# Editing a nanobody against ribonuclease P protein

A tyrosine near the C-terminus of the target, at the end of a helix, was the most distinctive residue of this site, with several binder side chains gathered around it. The target was the ribonuclease P protein component from Chitinophagia, possibly a single domain of it, and the binder was a 117-residue nanobody. Nothing here was measured; every structure and outcome was computed.

Target sequence: MSKIFTYQKKDKLKSRKQTQNLFSFGKSMTNAPLRLIYTLEKIETTDAANPMDLVLQAGVGAPTKQFKKAVQRNRVKRLLREAYRLAKPAFIAQLPLKDMRLNLFVLYMDTNVLPQSEINAKMVGLLNQLVKRIYGQA

Starting nanobody: QVQLVESGGGLVQAGGSLRLSCAASGITISSYAMAWYRQDPGKQRALVARIFLRGLTEYDDSVKGRFTISRDNAKNTVHLQMNSLKPEDTAVYYCNARDALGYSDYWGQGTQVTVSS

Numbering runs sequentially along each chain rather than following an antibody scheme. That tyrosine, target Y135, met binder A33 in CDR1, F52 and L53 in CDR2, and A100 in CDR3. Each candidate carried one edit and was compared with the reference, meaning the best design so far.

## L101->Y

Binder L101, in CDR3, packed against target L97 and M100. The L101->Y candidate was predicted to keep the affinity of the reference and was not adopted. Tyrosine still touched target L97 but traded the M100 contact for a hydrogen bond to the target K98 backbone, while binder R98 gained one to the Y135 backbone. Gains and losses may have cancelled.

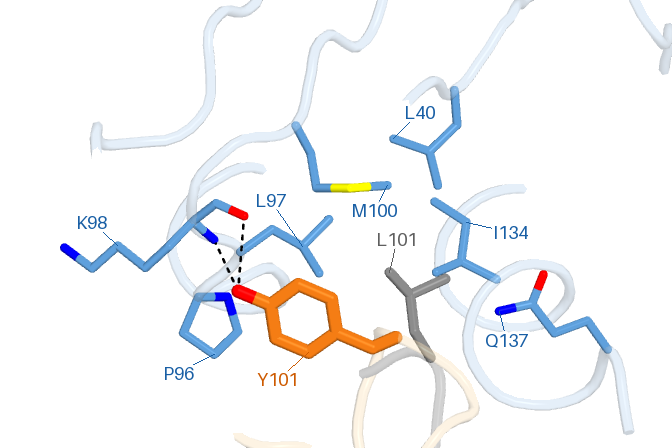
L101->Y near target L97, K98 and M100, with the old side chain gray, the new one orange and target residues blue. Only one of the repeated predictions is pictured each time, with dashes for its possible hydrogen bonds; a bond that most other predictions lack is treated as absent in the text.

## L56->N

In CDR2, binder L56 lay against target N128, V131 and K132. Set beside the reference, L56->N came out far worse in the prediction and was dropped. It could not be placed on the target with confidence. Asparagine is similar in size but polar, so it probably suited neither the valine nor the hydrocarbon stem of the lysine.

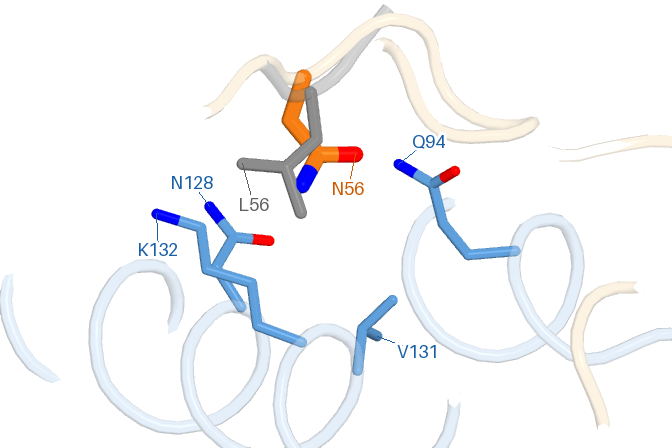
L56->N overlaid on the reference pose, near target N128, V131 and K132.

## F52->Y

Binder F52, also in CDR2, rested on target V131, K132 and Y135. The F52->Y candidate was predicted to bind better and became the reference. Tyrosine touched the same residues, so the contacts did not explain the gain. Its hydroxyl may have made the ring's edge more compatible with polar surroundings.

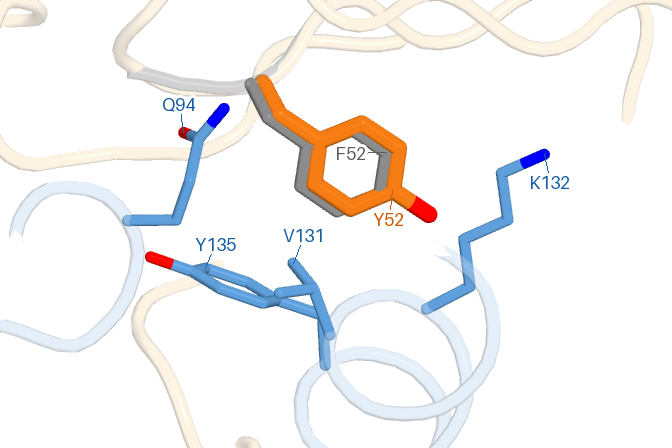
F52->Y beside target V131, K132 and Y135.

## R54->Y

Binder R54 in CDR2 packed on target A93 and Q94, with a backbone hydrogen bond to Q94. Predicted affinity after R54->Y stood level with that of the reference, so arginine stayed. Tyrosine preserved these interactions, and binder L53 added packing on Q94. The positive charge apparently mattered little here.

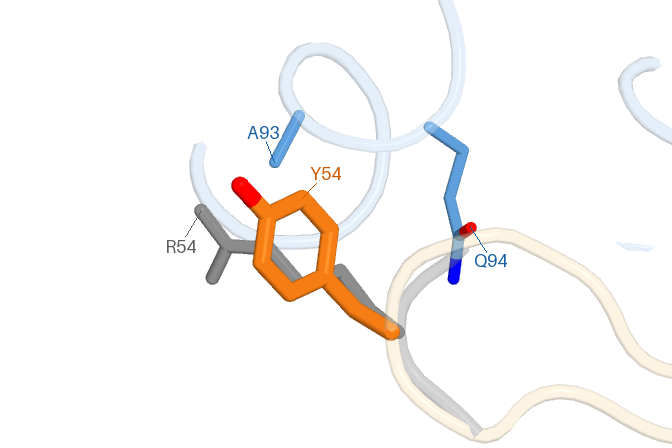
R54->Y beside target A93 and Q94.

## L101->W

Tryptophan next replaced binder L101, the CDR3 leucine against target L97 and M100. This candidate was expected to lose a great deal of affinity and was set aside. No reliable pose emerged. Since tyrosine had been tolerated, the likely problem was the greater bulk of the fused rings.

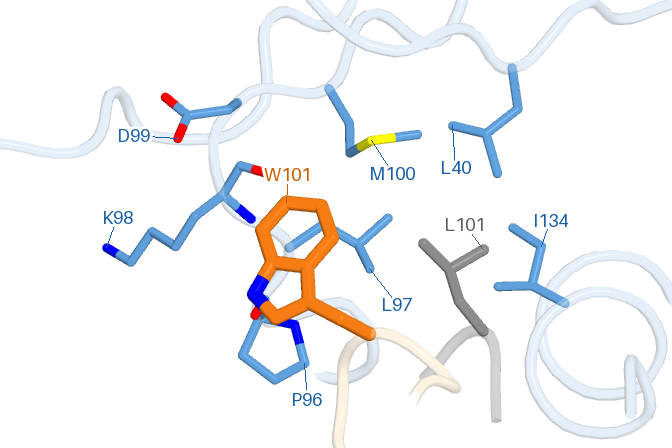
L101->W overlaid on the reference pose, near target L40, L97, M100 and I134.

## R98->L

In the reference, binder R98 of CDR3 hydrogen-bonded to the backbone of target Y135. The computed comparison put R98->L far behind, and arginine was retained. The binding geometry became uncertain. Leucine's side chain cannot donate that bond, and the edit may also have disturbed the base of the loop.

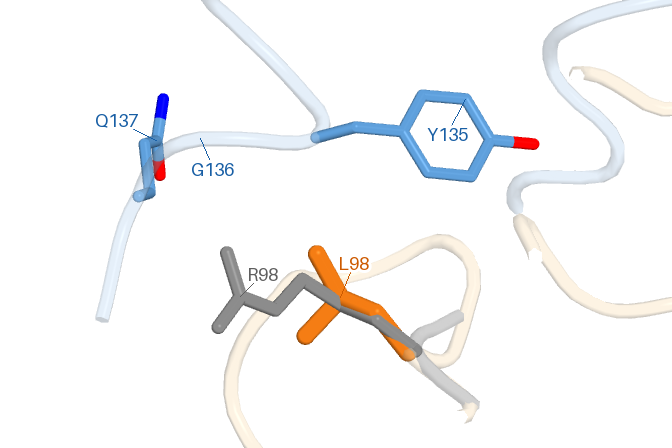
R98->L overlaid on the reference pose, near target Y135, G136 and Q137.

## D99->F

Binder D99 in CDR3 only grazed target Y135. The D99->F candidate was predicted to bind much worse and went no further. It had no dependable pose, which the loss of so faint a contact did not explain. Aspartate may have helped shape the loop, or the ring may have lacked room.

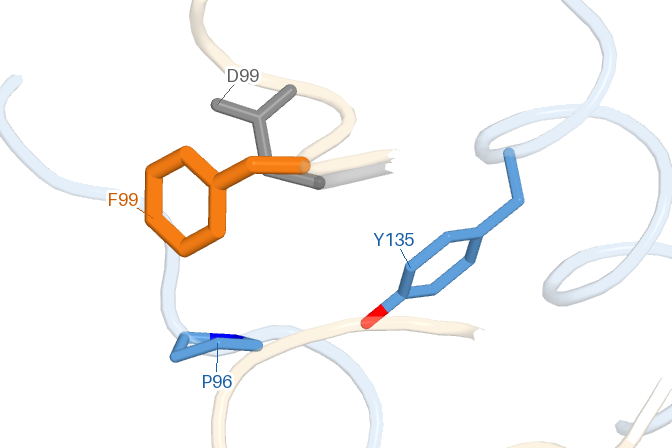
D99->F overlaid on the reference pose, near target P96 and Y135.

## R54->I

Isoleucine was then tried in place of binder R54, which touched target A93 and Q94. Modelled affinity after R54->I rose above that of the reference, and the edit was carried forward. Isoleucine kept both contacts and the backbone hydrogen bond to Q94, and also reached target A90. A compact, branched hydrocarbon probably fitted this alanine-rich helix face better than arginine or tyrosine.

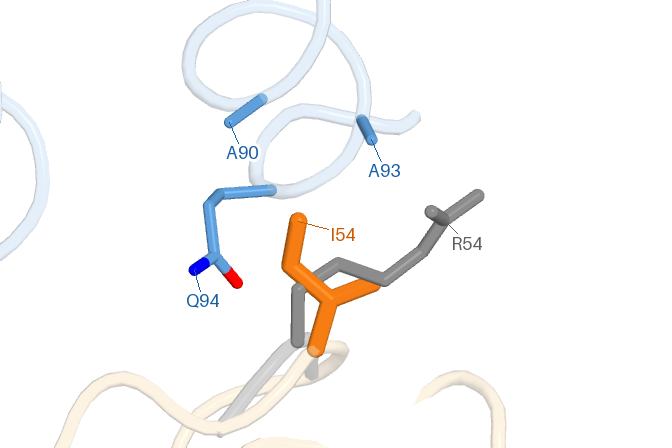
R54->I beside target A90, A93 and Q94.

## A100->V

Binder A100 in CDR3 sat against target L97 and Y135. The A100->V candidate was expected to match the reference in affinity, so alanine remained. Valine kept both contacts and added target L95 and P96. There seemed to be room for a slightly larger group, but touching more residues brought no clear benefit.

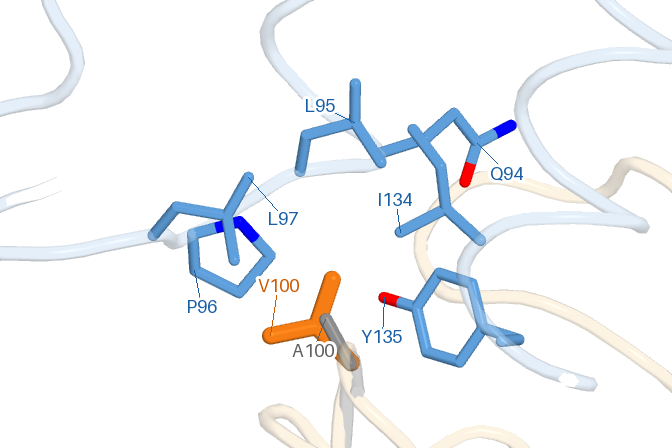
A100->V among target L95, P96, L97 and Y135.

## I54->P

Binder I54 packed on target A90, A93 and Q94 and made the backbone hydrogen bond to Q94. Against the reference, I54->P was computed to be far worse and was discarded. Its placement on the target was unresolved. Proline lacks a backbone NH and restricts the chain, so it probably disrupted an arrangement that arginine, tyrosine and isoleucine had all supported.

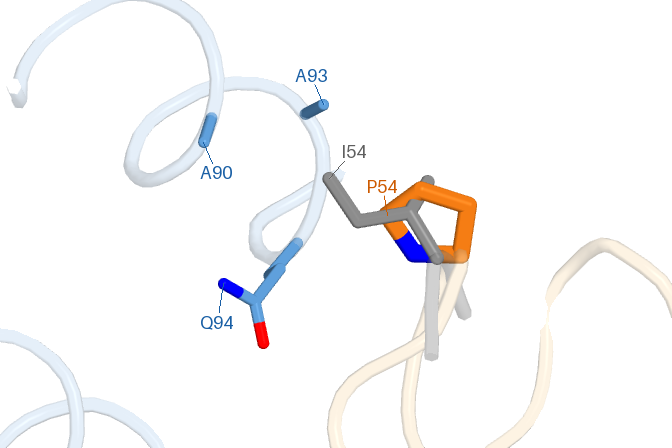
I54->P beside target A90, A93 and Q94.

## E58->D

Binder E58, at the end of CDR2, lay against target K132. The E58->D candidate was predicted to bind about as well, leaving the reference unchanged. Aspartate kept the contact and formed a salt bridge with the lysine. Both acids put negative charge near K132, which may be why the explicit bridge added little.

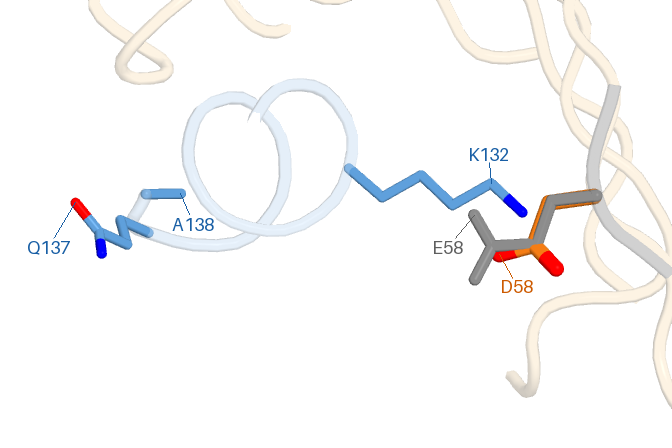
E58->D near target K132, Q137 and A138.

## Y103->R

Binder Y103 in CDR3 had no persistent contact with the target. Predicted affinity after Y103->R exceeded that of the reference, and this candidate took its place. Arginine merely brushed target M100, too little to account for the gain. An indirect effect on the loop's conformation was one possibility.

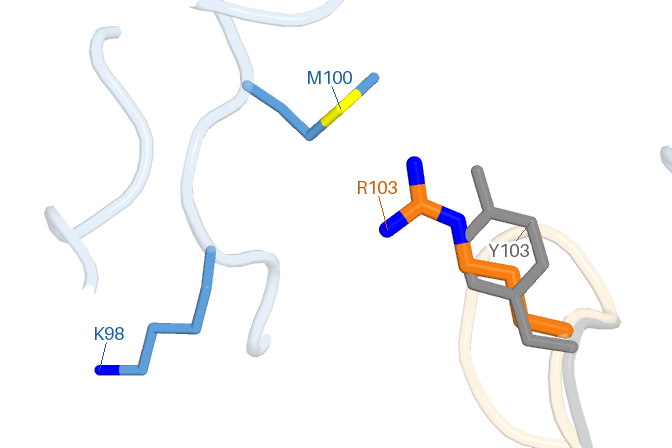
Y103->R near target K98 and M100.

## Y52->G

The ring of binder Y52 covered target V131, K132 and Y135. The Y52->G candidate was expected to lose much of its affinity, and tyrosine was kept. No trustworthy pose was found. Glycine removed the packing surface that both phenylalanine and tyrosine had supplied, and may have loosened CDR2 as well.

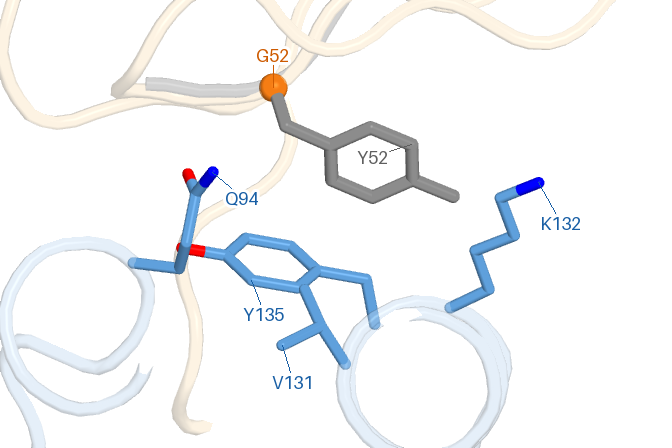
Y52->G overlaid on the reference pose, near target V131, K132 and Y135.

## E58->M

Methionine replaced binder E58, the glutamate next to target K132. In the computed comparison, E58->M fell far below the reference and was not kept. Methionine still packed on the lysine, so contact alone was insufficient. Given that aspartate had been tolerated, the loss of negative charge was the likely cause.

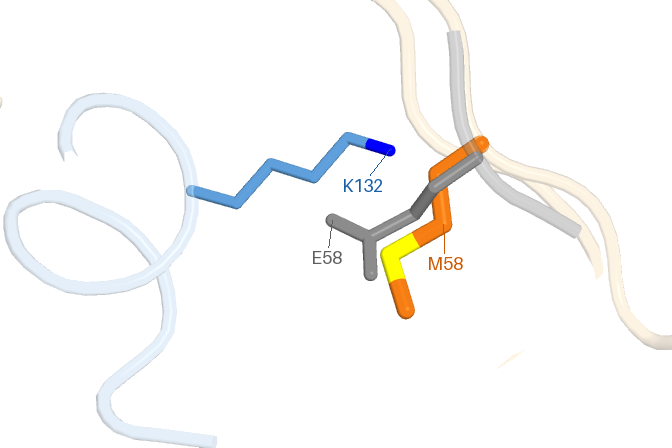
E58->M beside target K132.

## G102->T

Binder G102 in CDR3 shared a main-chain hydrogen bond with target Q137. The G102->T candidate was predicted to bind worse, so glycine stayed. Threonine made no lasting target contact. Binder A100 also lost its packing on target L97, and binder L101 its main-chain bond with target I134, although binder R103 gained a hydrogen bond to the I134 backbone. The branched side chain probably forced the loop out of a shape that glycine allowed.

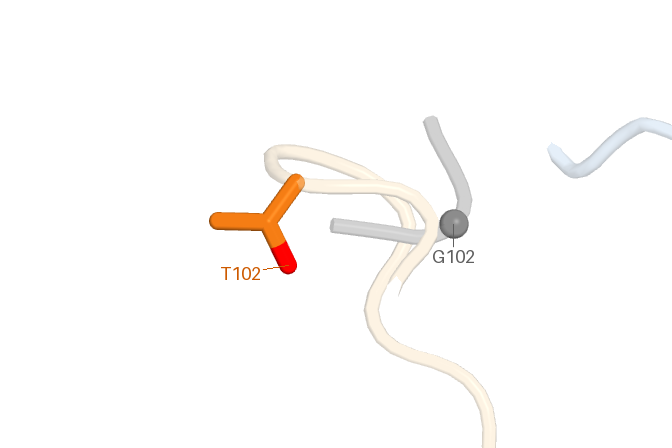
G102->T, with the previous binder overlaid on the new pose and no target residue near enough to draw.

## The final design

The best design combined F52->Y, R54->I and Y103->R. It was predicted to bind far better than the starting nanobody, with a confidently modelled interface.

Final nanobody: QVQLVESGGGLVQAGGSLRLSCAASGITISSYAMAWYRQDPGKQRALVARIYLIGLTEYDDSVKGRFTISRDNAKNTVHLQMNSLKPEDTAVYYCNARDALGRSDYWGQGTQVTVSS

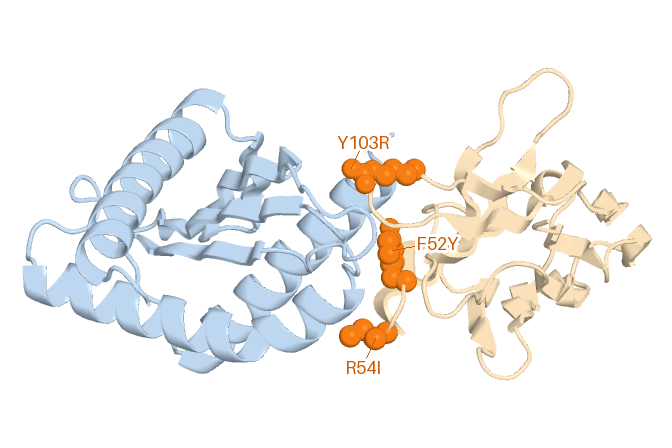
The final complex, with the target pale blue, the binder pale orange and side chains that differ from the start as orange spheres.

## What this target wants from a binder

The predictions favored a binder that surrounded target Y135 and covered the neighboring helices with CDR2. That meant an aromatic ring at binder position 52, preferably tyrosine, over target V131, K132 and Y135, with binder leucines at 53 and 56 alongside. Position 54 did best with isoleucine against target A90, A93 and Q94, keeping its backbone hydrogen bond. Position 58 called for an acid, glutamate or aspartate, beside target K132.

In CDR3, the predictions favored binder R98 for its bond to the target Y135 backbone, aspartate at 99, and alanine or valine at 100. Leucine at 101 packed on target L40, L97 and M100, and tyrosine had been tolerated there. Binder L101 and G102 held target I134 and Q137 through main-chain bonds. Arginine was preferred to tyrosine at 103, for reasons the contacts left open.

The binder changes that the predictions disfavored were removing the ring at 52, proline at 54, polar asparagine at 56, uncharged methionine at 58, leucine at 98, bulky phenylalanine at 99 or tryptophan at 101, and, less severely, threonine at 102.